# Reading a minibinder interface on Repressor protein C

An asparagine at the end of a target helix marks this site on Repressor protein C from Enterobacterales. Three residues of the starting 63-residue minibinder hydrogen-bond to it, beside a hydrophobic patch of leucines and methionine.

Target sequence: MNMSQKIRAIRKAEGLTQIKFCELTNIPLGTLKNYEGDHSSPGLSTILQITNHPKFEKYTLWLMTDKTAPESGQISPTLSPDGAEHKMSHHLGRKTG

Starting binder: SQEEEEALAMSPAERRRVVREVMDYAEKNMAKYVKPLLAIIREDLKKNPVKAYTLYRARKKDQ

Predicted complex (target, then binder):
């Protein structure tokens, strides 16, 4: 999961529109649209605009290291970037033959 | 990937520099209540050159 996908997953897990997410983080809306559309990659300053907000600080460890520490309040979002759970999509599989 | 190959090709000195630059930026710019995570992040990046390089490249994009 690249950084853009991680950012979208955080936004979706919090139930936020792009507009509301940008209001909270002070990221320009056009910039966020470019990230989530894979037109550009987020800079480190953008990552810290997110992790510095109290609502999203709980994702800091995951954003930067892919690790979690639930006992310390550091978690990952429960949703993928497109809002689906992490599911095995490998063919629900009409292999009835 | 090319970025992953570049990261794995770093010398020990380059890896230390990459981690130092990422962590210096984070320490300067992280909010007070997330700063306790810096030691954990630093140790993880020291063990994971690809992650460290990804964040280093993200820092260079700011420039």
């Amino acid at each position: 999961m690249n950084m853009s996908q991680k950012i979208r997953a955080i936004r979706k897990a919090e139930g936020l529109t792009q507009i509301k997410f940008c209001e909270l983080t002070n990221i320009p809306l056009g910039t966020l649209k470019n990230y989530e559309g894979d037109h550009s990659s987020p800079g480190l300053s953008t990552i810290l605009q997110i992790t510095n907000h109290p609502k999203f600080e709980k994702y800091t460890l995951w954003l930067m290291t892919d690790k979690t520490a639930p006992e310390s309040g550091q978690i990952s979002p429960t949703l993928s970037p497109d809002g689906a759970e992490h599911k095995m999509s490998h063919h629900l599989g009409r292999k009835t033959g | 990937s090319q970025e992953e190959e570049e990261a794995l090709a770093m010398s020990p000195a380059e890896r230390r520099r990459v981690v130092r630059e990422v962590m210096d930026y984070a320490e300067k710019n992280m909010a007070k209540y997330v700063k306790p995570l810096l030691a954990i992040i630093r140790e993880d990046l020291k063990k994971n050159p690809v992650k460290a390089y990804t964040l280093y490249r993200a820092r260079k994009k700011d420039q």

All structures and effects on binding here are computed, not measured. Each candidate is built from the best design so far, the working design, and compared with it.

## The polar borders of the patch

When N to L at position 29 enters the starting design, predicted binding is greatly weakened. Binder N29, ending helix 2, makes a backbone hydrogen bond with target N52. The candidate cannot be placed reliably, so a need for asparagine to shape this turn is only a guess.

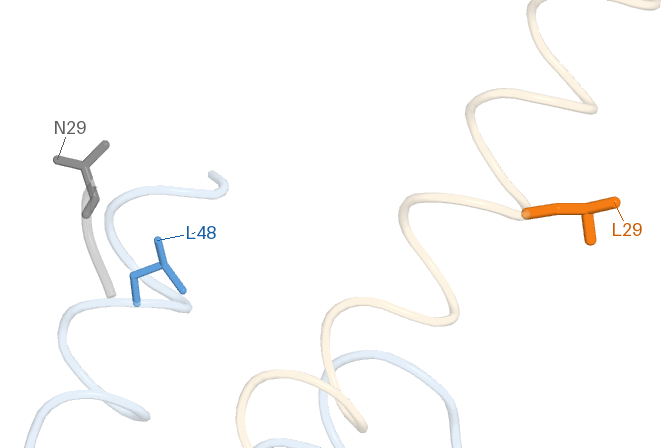
N to L at position 29 is overlaid on the earlier pose, with the old side chain gray, the new one orange and target L48 blue. Dashes in these pictures mark polar contacts in a single prediction; the discussion ignores those that don't recur across predictions.

As a variant of the working design, K to P at position 51 is predicted to bind far more weakly. The lysine lies against target T65 and D66 and hydrogen-bonds to the T65 backbone. No dependable pose emerges, but proline may distort helix 4 as well as removing that reach.

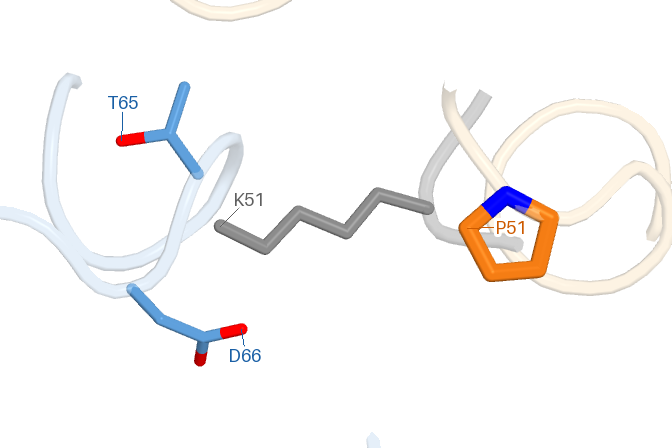
K to P at position 51 is overlaid on the earlier pose beside target T65 and D66.

Here's the takeaway for Y to L at position 33: predicted binding deteriorates sharply. This helix 3 tyrosine hydrogen-bonds to the target's N52 backbone and rests on P54 and E57. Leucine may be too short to reach across, though its placement is uncertain.

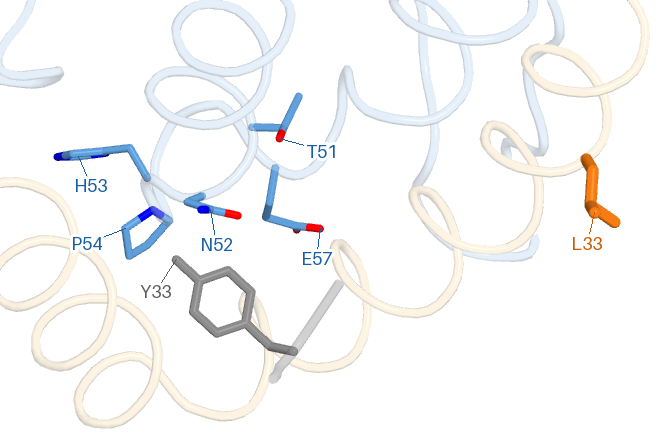
Y to L at position 33 is overlaid on the earlier pose near target N52, P54 and E57.

## The hydrophobic patch

With the working design as the baseline, R to M at position 59 raises predicted affinity. Both side chains touch target L44 from helix 4, and uncharged methionine plausibly suits that leucine better. Binder Y25 loses its contact with target S45. The change is carried forward.

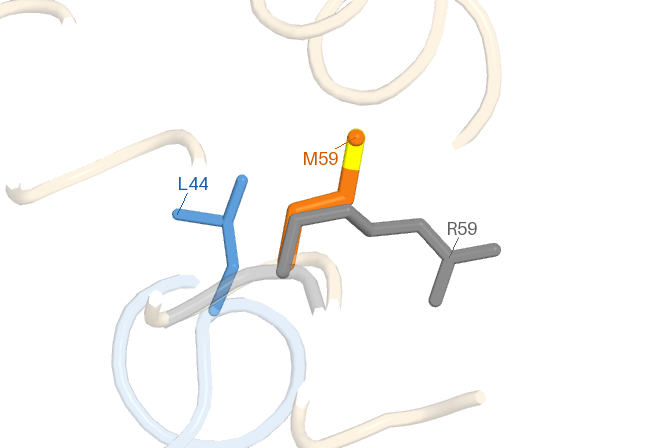
R to M at position 59 is shown against target L44.

When I to T at position 41, L to M at position 55 and D to T at position 62 are introduced together, modelled binding is greatly weakened. Binder I41 and L55 cover target M64, while D62 hydrogen-bonds to target S45 and the backbone of L44 and S45, at a helix start where negative charge is generally welcome. The new complex is uncertain, and no single change can be blamed.

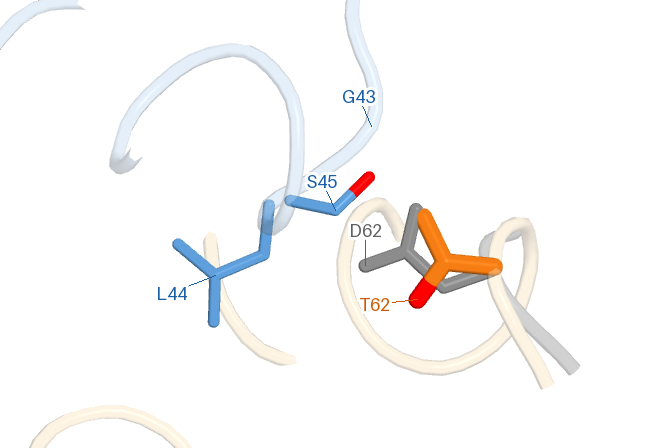
D to T at position 62 is overlaid on the earlier pose by target G43, L44 and S45.

The candidate with M to Y at position 30 is a weaker predicted binder. The loop methionine nestles against target L48 and M64, whereas tyrosine only grazes N52, suggesting that a rigid ring fits poorly. Binder Y33 gains target H53, but binder I40 loses target L61.

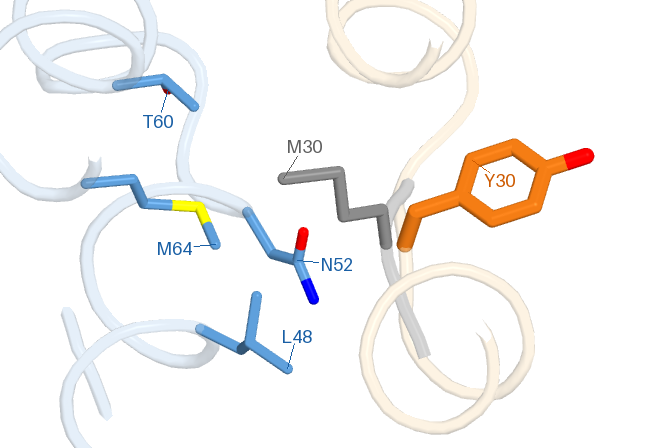
M to Y at position 30 is shown with target L48, N52, T60 and M64.

## Along the target helix from L44 to N52

The takeaway for A to E at position 31 is that computed binding deteriorates badly. The loop alanine sits against target N52 and makes a backbone hydrogen bond with it. Glutamate may be too bulky or too charged here, although there is no trustworthy pose to check.

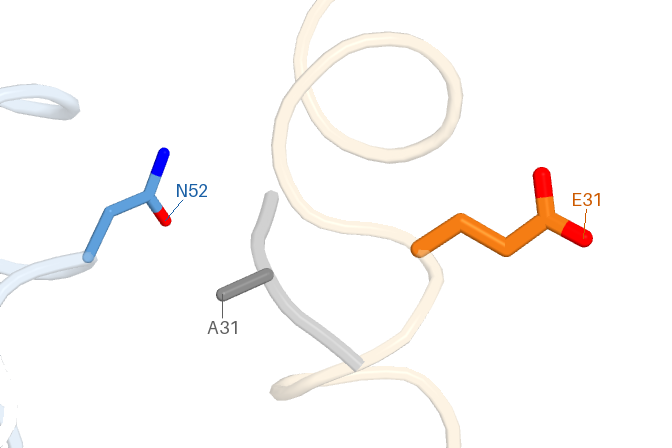
A to E at position 31 is overlaid on the earlier pose next to target N52.

Against the working design, V to R at position 34 keeps predicted affinity near baseline and is not adopted. Valine touches target E57 and T60. Arginine keeps E57 and swaps T60 for a hydrogen bond to the target's T51 backbone, apparently an even trade.

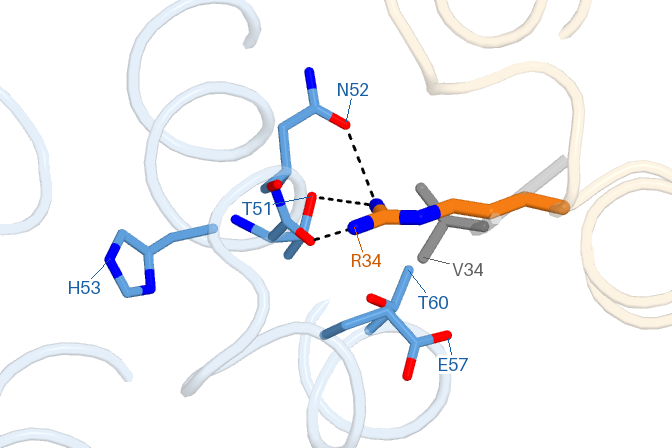
V to R at position 34 is shown with target T51, E57 and T60.

When Y to W at position 25 is introduced, predicted binding is severely weakened. Both rings lie on target L44 and L48 from helix 2, and the binder even gains contacts elsewhere. The contacts do not explain this loss.

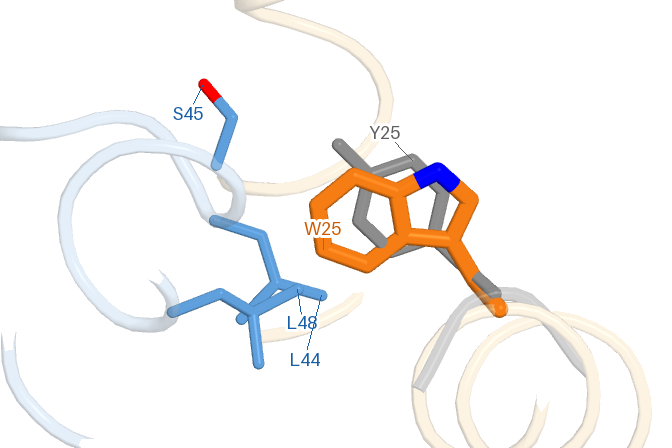
Y to W at position 25 is shown with target L44, S45 and L48.

## Around target M64 and T65

As a variant of the working design, D to E at position 44 is a stronger predicted binder, and it is kept. Both helix 3 acids touch target T65 and K67, but glutamate lacks the salt bridge to K67. Binder K51 trades its hydrogen bond to target T65 for contact with M64 and approaches the like-charged target K6. The longer side chain may allow better packing, but the contacts offer no clear explanation.

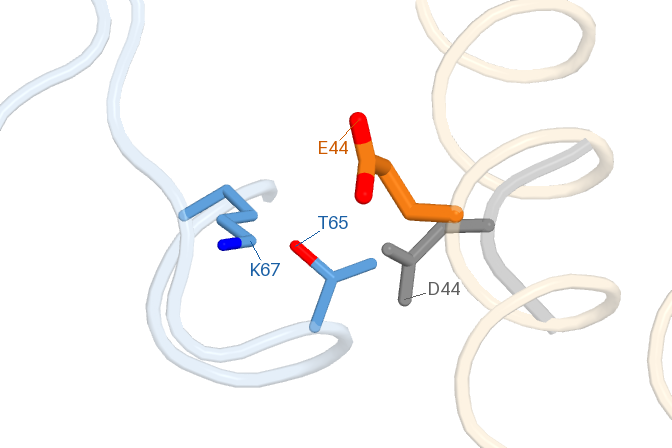
D to E at position 44 is shown with target T65 and K67.

Here's the takeaway for A to S at position 31, L to F at position 45 and L to P at position 55: predicted binding deteriorates. Serine adds a hydrogen bond to target N52, phenylalanine settles onto target M64 and T65, and proline touches target L44 as well as M64. However, binder Y33 loses its hold on target N52, P54 and E57. Proline within helix 4 is a reasonable suspect, but is not tested alone.

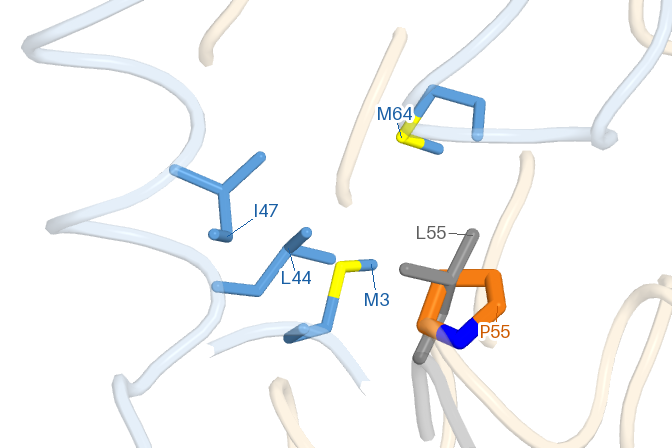
L to P at position 55 is shown with target M3, L44, I47 and M64.

## The rims and the surface between them

With the working design as the baseline, Y to K at position 33 leaves expected affinity about level and is not kept. Lysine gives up the target's N52 backbone and P54 but forms a salt bridge with E57. That may provide compensation that leucine cannot.

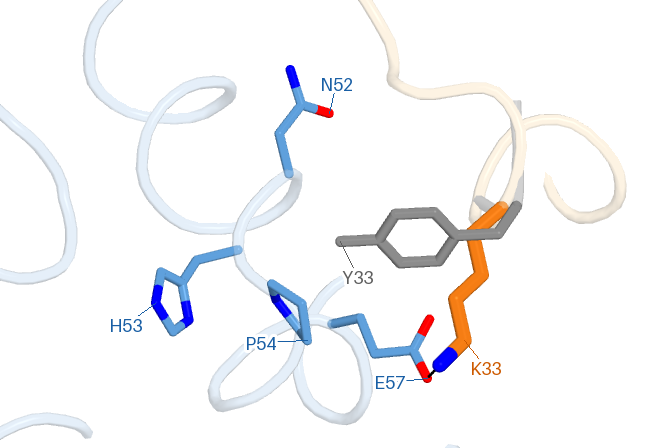
Y to K at position 33 is shown with target N52, P54 and E57.

When K to T at position 61 is introduced, modelled binding is essentially unchanged, so lysine stays. Near the end of helix 4, lysine hydrogen-bonds to target S41, while threonine merely brushes S41 and G43. Those peripheral bonds seem to contribute little.

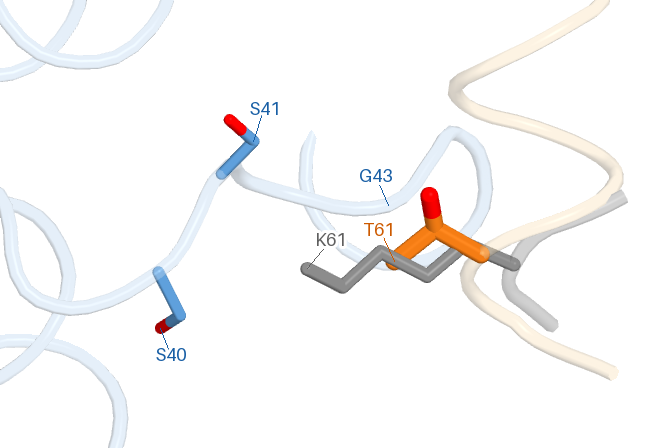
K to T at position 61 is shown with target S40, S41 and G43.

The candidate with I to W at position 41 is predicted to be a far weaker binder. Tryptophan still meets target M64 and T65 from helix 3, but binder M30 and K51 both lose touch with M64. The large ring may crowd its neighbours.

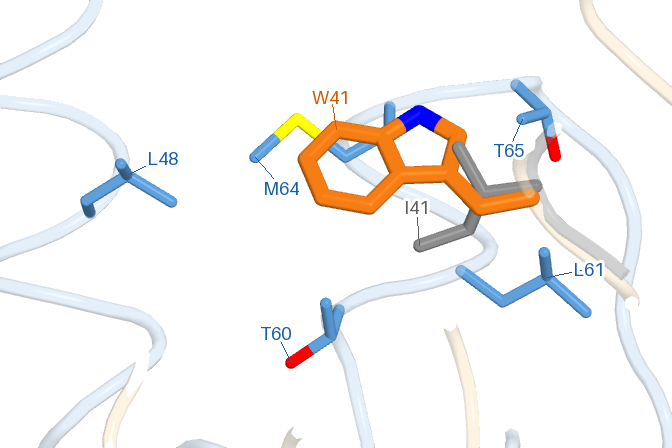
I to W at position 41 is shown with target L61, M64 and T65.

The takeaway for K to R at position 61 is that predicted binding holds steady, and lysine again stays. Arginine hydrogen-bonds to the target backbone at S41 and P42, where lysine bonds only to S41. As with threonine, this suggests a tolerant position.

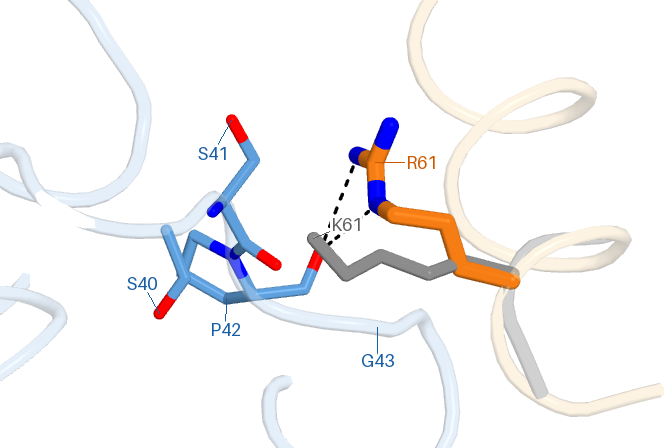
K to R at position 61 is shown with target S41, P42 and G43.

With the working design as the baseline, combining A to L at position 26, Y to F at position 33 and L to N at position 37 raises predicted affinity, and all are kept. In helix 2, leucine reaches target L44, L48 and M64, a patch alanine hardly meets. Phenylalanine loses tyrosine's hydrogen bond but lies across target N52, H53, P54 and E57. Asparagine retains target T60 and Q74 and adds a hydrogen bond to Q74. Fuller packing and the new bond may both help, but the credit cannot be divided.

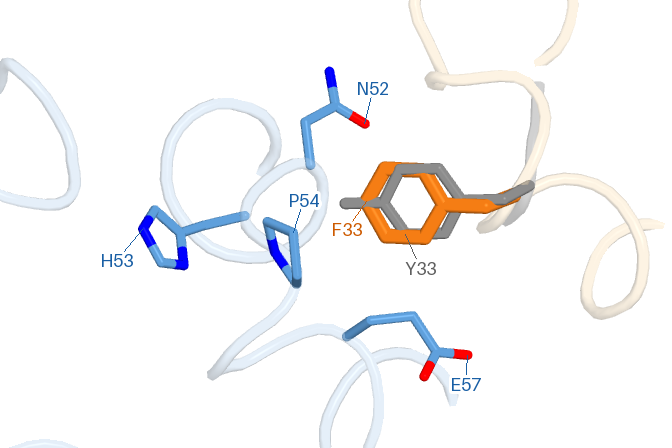
Y to F at position 33 is shown with target N52, H53, P54 and E57.

## The whole interface

This last candidate is the best overall, with far better predicted binding than the start. It carries L26, F33, N37, E44 and M59.

Final binder: SQEEEEALAMSPAERRRVVREVMDYLEKNMAKFVKPNLAIIREELKKNPVKAYTLYRAMKKDQ

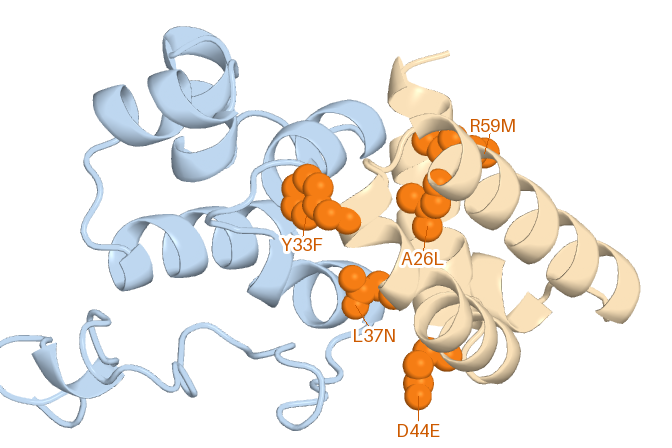
The final complex shows the target in pale blue, the binder in pale orange and the side chains that differ from the start as orange spheres.

The predictions favor covering target L44, L48 and M64 with binder Y25 and medium-sized hydrophobic side chains at L26, M30, L55 and M59, with I41 alongside on target T65. Around target N52, they favor binder N29 and a small A31, plus a ring or a lysine at position 33 to reach target E57.

At the polar borders, the favored design places binder N37 by target Q74, binder E44 and K51 by target T65, and binder D62 at the target's L44 and S45 backbone. Binder positions 34 and 61 tolerate the alternatives tried. The predictions argue against bulkier aromatics at positions 25, 30 and 41, leucine at 29 or 33, glutamate at 31, and proline at 51 and possibly 55.